# A nanobody against type I restriction endonuclease subunit M

The target was subunit M of a type I restriction endonuclease from Methylophilaceae, possibly just one domain of it.

Target sequence: MITATLKEHCDAHQLNITPFIDQYAYKQWGELSLDDIAANNDELNEVAGHVLGKYNLPTGEDIYIETSWSDVERYTVVMFCGER

Starting nanobody (VHH): QVQLVETGGGLVQAGGSLRLSCATSGFIFRLRSMGWYRQAPGKERELVASISPSGKTRYADSVKGRFTISRDNAKNTISLEMNSLKPDDTAVYYCNILRRDSYDDDNWGQGTQVTVSS

Backbone model:
């Protein structure tokens, strides 16, 4: 799921966020500290958890890709960092 | 609404020990990784220890071997046992749901002051 604000920005600037989604899918968490990268990787082994990737758009803004899961649900959001 | 209440801080001499406690409410505690953070005057808040829902722990290098994080899923609490305290450990200590990056939510408690004198 992408926030409306980020979608409007990407449409207006013809930005494709697929490369960031691909990095995230391969557990390349982007512009996080080494400690935060390690925390993400540890979280992947939990039955309920939360991971976050951070990436910089060509237009200069930072975005998050964030996934939360439990035994009953899993969802992913792509958004501007300020929207979190 | 998430609530976090830190207790157990105080003034202690170098080499001493303290045990911090964090009471939580407003979220499903047993499903979330939790962390202890600290903030010294003029510095940014830093993660010192974390504990996963299954009990897996991680520690900042500066506190390894001296601090122990634990959780009690029945009471919805986490604790931080601090041994061999140093003046550099002086800070306000906060608990929270484990965060990534400096863009964390504003759901912080008031914290508990730890002051280590020489």
């Amino acid at each position: 799921m992408i926030t409306a604000t980020l979608k409007e920005h990407c449409d207006a600037h013809q930005l494709n966020i697929t490369p960031f989604i691909d990095q995230y899918a391969y557990k390349q968490w982007g512009e996080l500290s080494l400690d935060d990268i390690a925390a993400n990787n540890d979280e992947l082994n939990e039955v309920a958890g939360h991971v976050l990737g951070k990436y910089n758009l060509p237009t200069g803004e930072d975005i998050y890709i964030e996934t939360s899961w439990s035994d009953v649900e899993r969802y992913t959001v792509v958004m501007f960092c300020g929207e979190r | 609404q998430v609530q976090l209440v830190e207790t157990g801080g105080g003034l202690v001499q170098a080499g001493g020990s303290l045990r911090l406690s964090c009471a939580t409410s407003g979220f499903i505690f047993r499903l979330r990784s939790m962390g202890w953070y600290r903030q010294a005057p003029g510095k940014e808040r830093e993660l010192v220890a974390s504990i996963s829902p299954s009990g897996k722990t991680r520690y900042a290098d500066s506190v390894k071997g001296r601090f122990t994080i634990s959780r009690d899923n029945a009471k919805n609490t986490i604790s931080l046992e601090m041994n061999s305290l140093k003046p550099d450990d002086t800070a306000v200590y906060y608990c929270n749901i484990l965060r990534r990056d400096s863009y964390d939510d504003d759901n912080w408690g008031q914290g508990t002051q730890v002051t280590v004198s020489s």

The site on the target combined an acidic helical stretch (Asp36, Ala39, Asn40, Glu43), strands of mixed chemistry (His50, Leu52, Lys54, Tyr64, Ser68, Tyr75) and loops carrying Leu32, Glu73 and Arg84. Numbering runs sequentially along each chain and follows no antibody scheme.

All structures and binding outcomes here were computed by prediction, and none was measured. Each variant was made from the running best and compared with it. That was initially the starting nanobody, which could not be placed reliably on the target.

## The binder's CDR1 and CDR2

Provided phenylalanine stood in place of Leu31 and histidine in place of Pro53, the binder's predicted hold on the target loosened. Both replacements put aromatic rings into the loops, but neither design had a dependable pose, so no contact explained the decline.

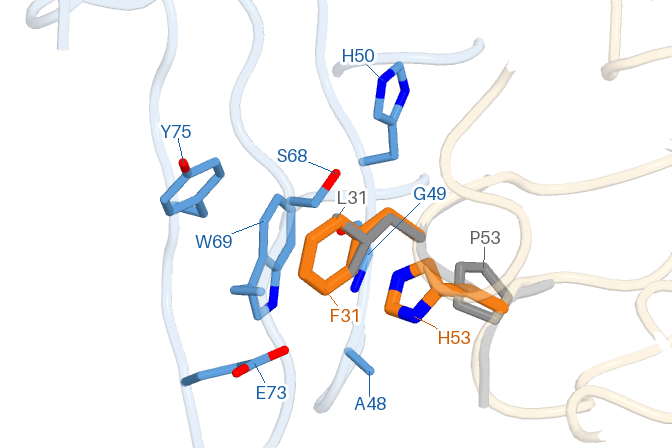
Phenylalanine in place of Leu31 and histidine in place of Pro53, with the old binder overlaid on the new pose, old side chains gray, new ones orange, and target residues including Ala48, His50 and Tyr75 blue. In every panel, a dashed line is a polar contact in that particular model; a bond that most other predictions lack is treated as absent in the text.

## The binder's CDR3

The mutant with tryptophan in place of both Asp101 and Tyr103 looked like a step backward in the prediction. The loop lost a negative charge and gained aromatic bulk, while its position on the target remained unresolved.

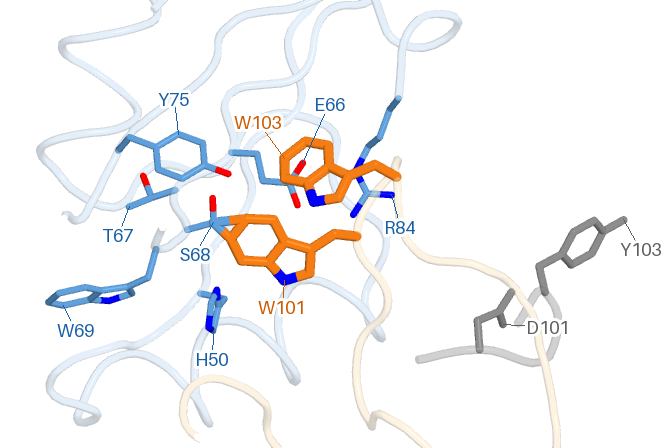
Tryptophan in place of Asp101 and Tyr103, with the old binder overlaid on the new pose, near target His50, Trp69 and Arg84.

The variant with serine in place of Asp101 and lysine in place of Asp104 behaved in the model as a binder equivalent to the running best. Making CDR3 considerably more positive in this way did not settle the pose, and the replacements were not kept.

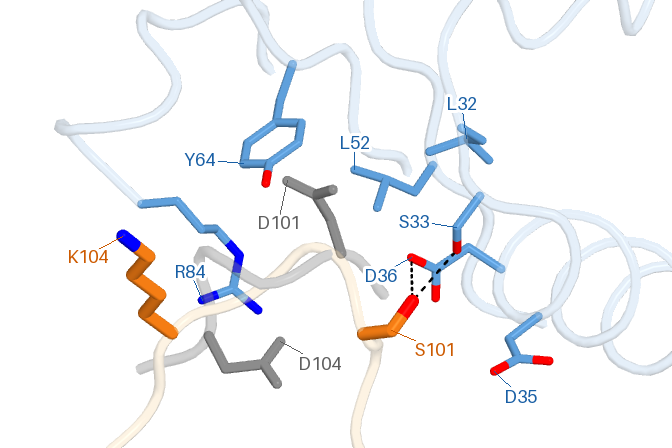
Serine in place of Asp101 and lysine in place of Asp104, near target Asp36, Tyr64 and Arg84.

Predicted binding with alanine in place of Tyr103 held about level. Removing the ring made little difference to a binder that still had no clear placement, and the start remained the running best.

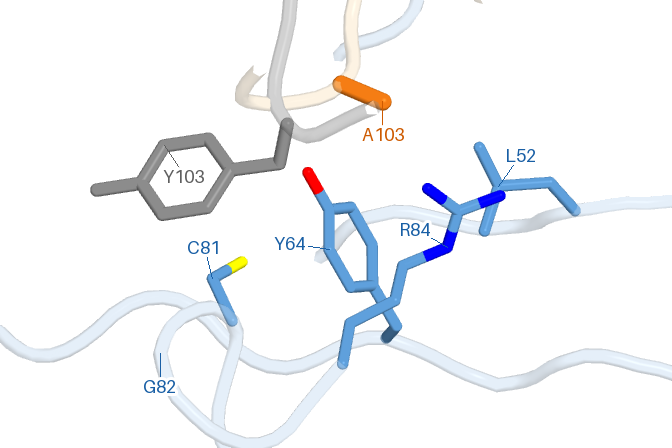
Alanine in place of Tyr103, near target Tyr64, Cys81 and Arg84.

With threonine in place of Arg100 and glutamate in place of Asp105, the modelled hold loosened. The pair removed a positive charge and lengthened an acid, but the pose was too uncertain to suggest a reason.

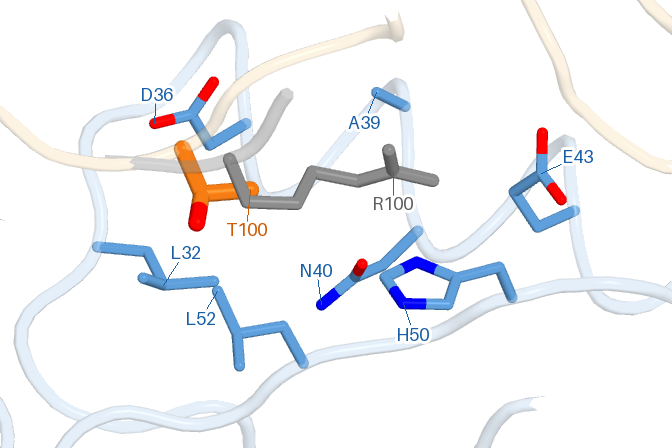
Threonine in place of Arg100, near target Asp36, Asn40 and Glu43.

The mutant with glutamate in place of Asp104 looked like a wash in the prediction. The same charge on a longer side chain left the placement as uncertain as before, and it was not carried forward.

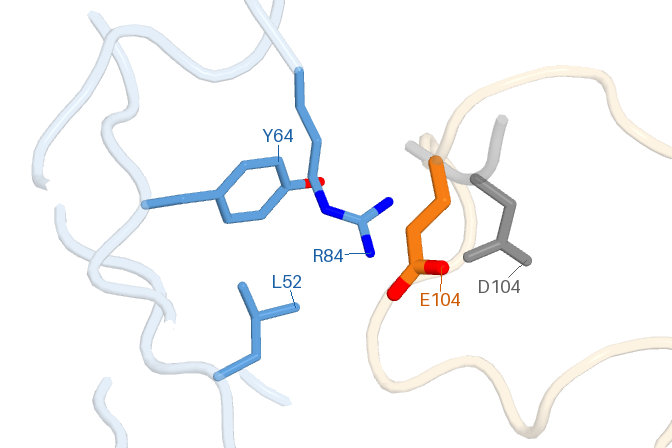
Glutamate in place of Asp104, near target Leu52, Tyr64 and Arg84.

The variant with glutamine in place of Arg99, arginine in place of Tyr103 and glycine in place of Asp106 behaved as a greatly improved binder in the model and became the running best. A credible pose emerged, with binder Gln99 grazing target Asp36 and binder Gly106 making no lasting contact. Binder Arg103 lay against target Tyr64 and Arg84. Arginine's flat end can stack on a ring or another arginine, which may have offset the repulsion from Arg84. No single replacement could be credited.

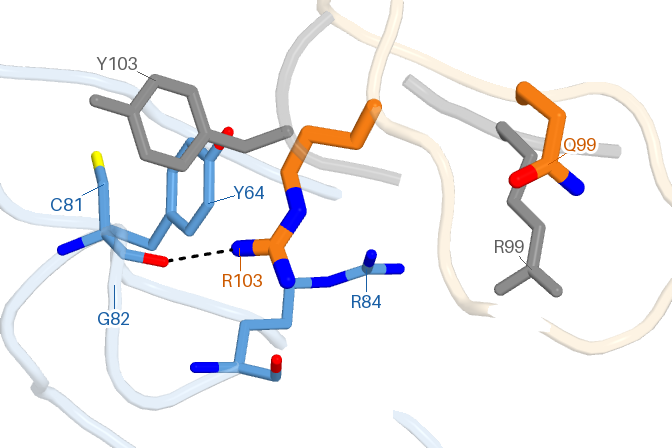
Arginine in place of Tyr103 and glutamine in place of Arg99, with target Tyr64, Cys81 and Arg84.

## CDR2 and CDR3 along the target's helix and strands

Predicted binding with tyrosine in place of Lys56, arginine in place of Gln99 and tyrosine in place of Arg103 worsened sharply. The binder no longer had a reliable pose. Its Lys56 had formed a salt bridge with target Asp42, which tyrosine could not reproduce, and the other two replacements restored starting residues. Any of the three could have contributed.

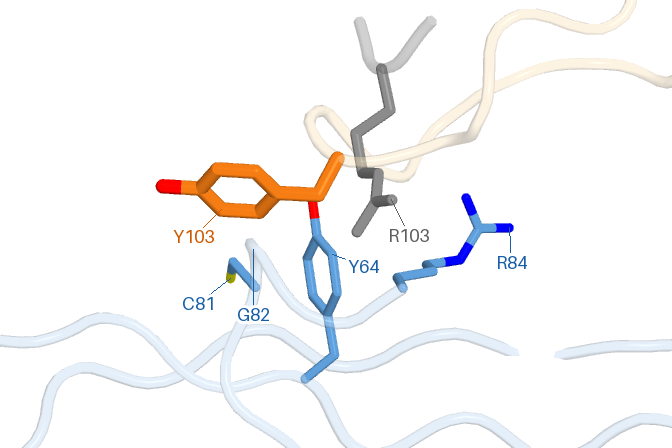
Tyrosine in place of Arg103, overlaid on the earlier pose, near target Tyr64, Cys81 and Arg84.

Provided isoleucine stood in place of Arg58 and leucine in place of Arg100, the predicted hold loosened greatly. Binder Arg58 had formed a salt bridge with target Asp42. Binder Arg100 had paired with target Glu43 and hydrogen-bonded to Asn40 and the His50 backbone. The hydrophobic substitutes still touched the target, and the leucine's backbone bonded to Asn40, but the salt bridges vanished and the pose shifted. Nonpolar contact seemed a poor exchange for charge pairing along this acidic stretch.

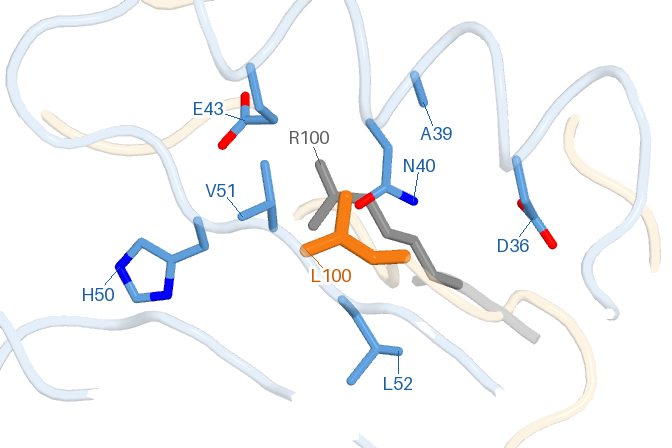
Leucine in place of Arg100, near target Asn40, Glu43, His50 and Leu52.

The mutant with arginine in place of Gln99 and glycine in place of Asp105 looked like a step backward in the model. Position 99 still only brushed target Asp36, and glycine gave up a faint contact with target Arg84. As the binder shifted, its Arg103 left target Tyr64 and Arg84 and approached the like-charged Lys54, while its Arg32 neared Arg84. These changes may have outweighed a new salt bridge between binder Asp104 and target Arg84.

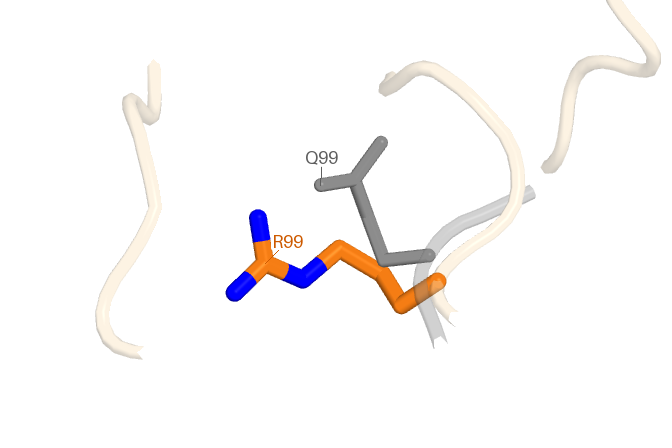
Arginine in place of Gln99, with no target residue near enough to draw.

The variant with valine in place of Asp101 behaved as a severely compromised binder in the prediction. The aspartate had formed a salt bridge with target Lys54 and a hydrogen bond with Tyr64, while its backbone bonded to target Asp36. Valine merely rested against target Leu52 and Tyr64, and the pose moved. This lone replacement suggested that the carboxylate's partners were worth more than any repulsion from nearby Asp36.

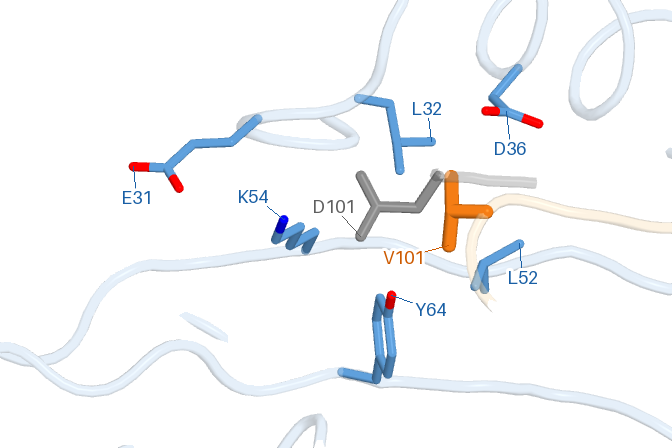
Valine in place of Asp101, near target Asp36, Leu52, Lys54 and Tyr64.

Predicted binding with asparagine in place of Ser52 and isoleucine in place of Leu98 improved greatly, and this variant became the running best. Local contacts did not explain it. Binder Ser52 had touched target Asp42 and hydrogen-bonded to Glu46, whereas asparagine only skimmed Glu46, and isoleucine lost the leucine's slight contact with target Ala39.

The gain may instead have come from a shift in pose. Binder Ser54 and Arg58 released target Glu46 and Asp42, while CDR1 engaged: its Ile28 met target Tyr75, its Leu31 met target Ser68, and its Arg30 formed a salt bridge with target Glu73. Neither replacement was tested alone.

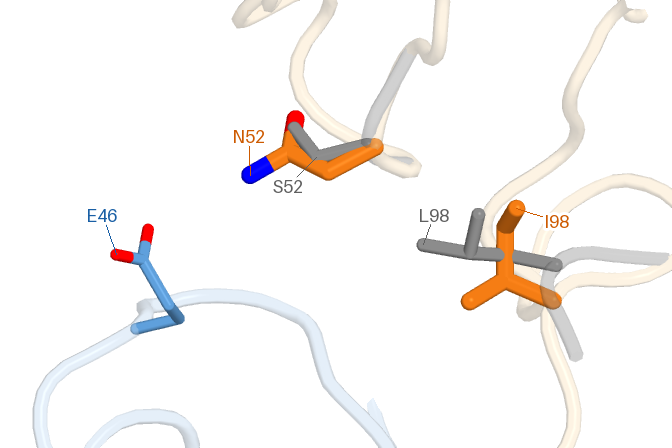
Asparagine in place of Ser52 and isoleucine in place of Leu98, with the old binder overlaid on the new pose and target Glu46 drawn.

With phenylalanine in place of Arg100 and serine in place of Asp101, the computed hold loosened greatly. Phenylalanine leaned on target Asp36, His50 and Leu52, and serine hydrogen-bonded to target Ser33 and Asp36 in a shifted pose. The salt bridges to target Glu43 and Lys54 were gone, and the new contacts apparently could not compensate.

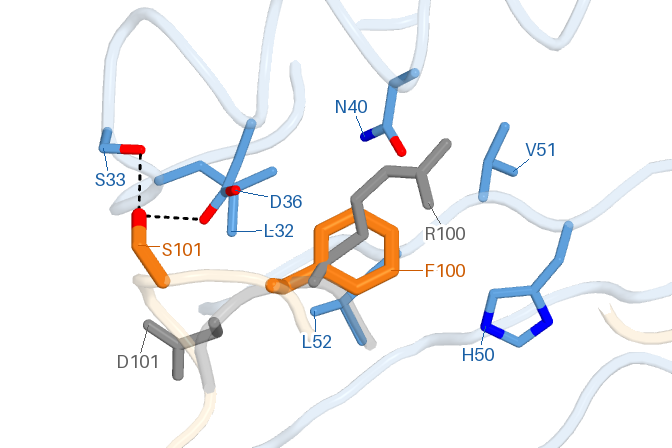
Phenylalanine in place of Arg100 and serine in place of Asp101, near target Ser33, Asp36, His50 and Leu52.

## CDR1 and CDR3 beside the target's loops

The mutant with phenylalanine in place of Arg30 looked like a long step backward in the prediction. The neutral ring could not keep the salt bridge to target Glu73, and the binder's whole placement became uncertain. Either the lost charge or the ring's bulk could have been responsible.

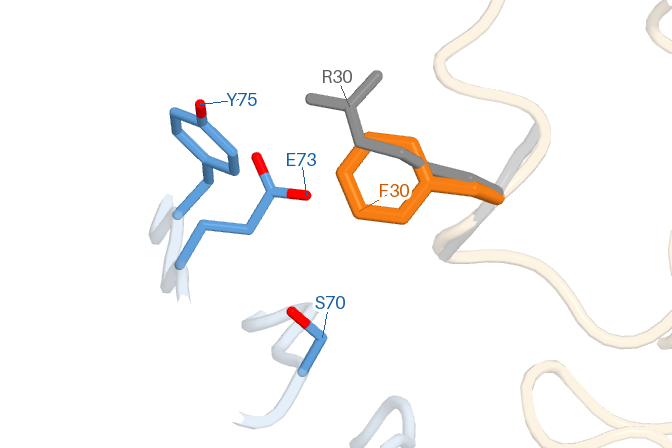
Phenylalanine in place of Arg30, overlaid on the earlier pose, near target Ser70, Glu73 and Tyr75.

The variant with asparagine in place of Arg30 behaved as a badly compromised binder in the model. This shorter, polar side chain found no stable partner on the target. Since two very different substitutes both fared poorly, their shared loss of the salt bridge to target Glu73 was the likeliest cause.

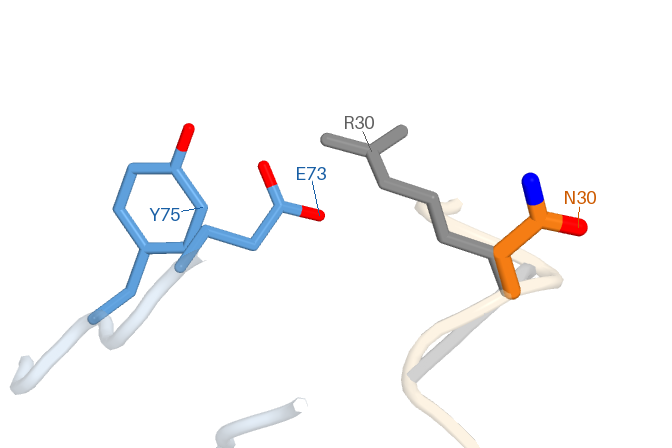
Asparagine in place of Arg30, near target Glu73 and Tyr75.

Predicted binding with proline in place of Leu31 and leucine in place of Arg100 worsened sharply, leaving no trustworthy pose. Binder Leu31 had nestled among target Ser68, Ser70, Glu73 and Tyr75, where proline would offer less reach and might distort CDR1. Leucine at position 100 could not pair with target Glu43. The two effects could not be separated.

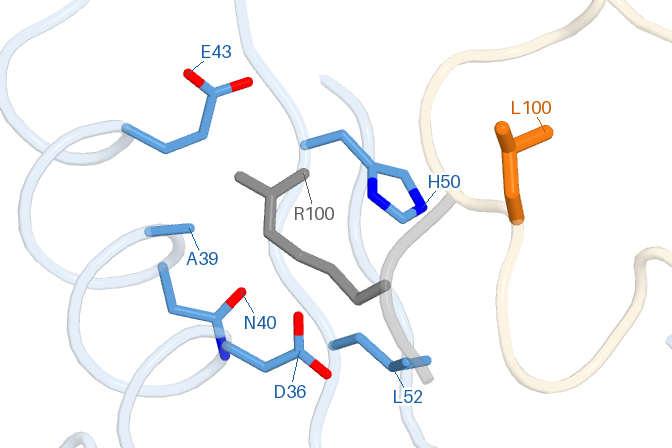
Leucine in place of Arg100, overlaid on the earlier pose, near target Asp36, Asn40 and Glu43.

Provided aspartate stood in place of Gly106, the predicted hold tightened, giving a new running best. Glycine had made no persistent contact, whereas the restored aspartate formed a salt bridge with target Arg84. Binder Arg103 also gained contact with target Cys81. The acid plausibly eased the crowding of positive charge around these arginines, and the result suggested that the earlier triple replacement had not depended on its glycine.

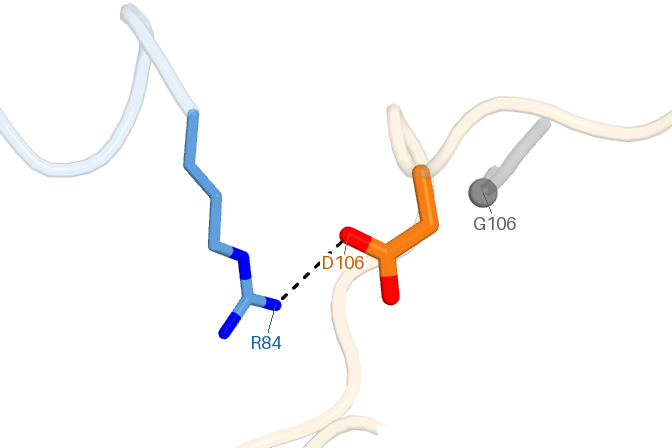
Aspartate in place of Gly106, beside target Arg84.

## The whole interface

That last variant was the best overall, with a confidently modelled interface and far better predicted binding than the start. It carried asparagine in place of Ser52, isoleucine in place of Leu98, glutamine in place of Arg99 and arginine in place of Tyr103.

Final sequence: QVQLVETGGGLVQAGGSLRLSCATSGFIFRLRSMGWYRQAPGKERELVASINPSGKTRYADSVKGRFTISRDNAKNTISLEMNSLKPDDTAVYYCNIIQRDSRDDDNWGQGTQVTVSS

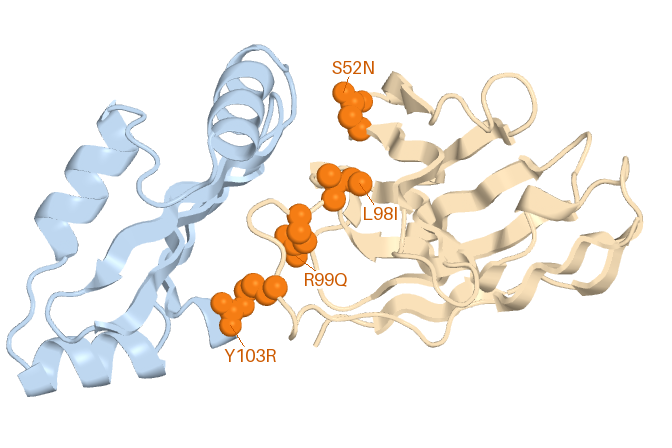
The final complex, with the target pale blue, the binder pale orange and side chains that differ from the start as orange spheres.

The predictions favored charges matched to individual target residues. Single replacements supported a long, positive side chain at binder position 30 for target Glu73, and aspartates at binder positions 101 and 106 for target Lys54 and Arg84, respectively. Arginine also appeared preferred at binder position 100, facing target Glu43 and Asn40, although it was never replaced alone.

Around these pairs, the favored design set hydrophobic Ile28 and Leu31 against target Tyr75, Pro53 against target Ala48, Arg32 against target His50, and Arg103 against target Tyr64 and Cys81. Its Asn52 and Ile98, like its Gln99 and Arg103, were supported only in combination. Above all, the predictions argued against trading the salt-bridging residues at binder positions 30, 100 and 101 for uncharged ones, even where the substitutes found contacts of their own.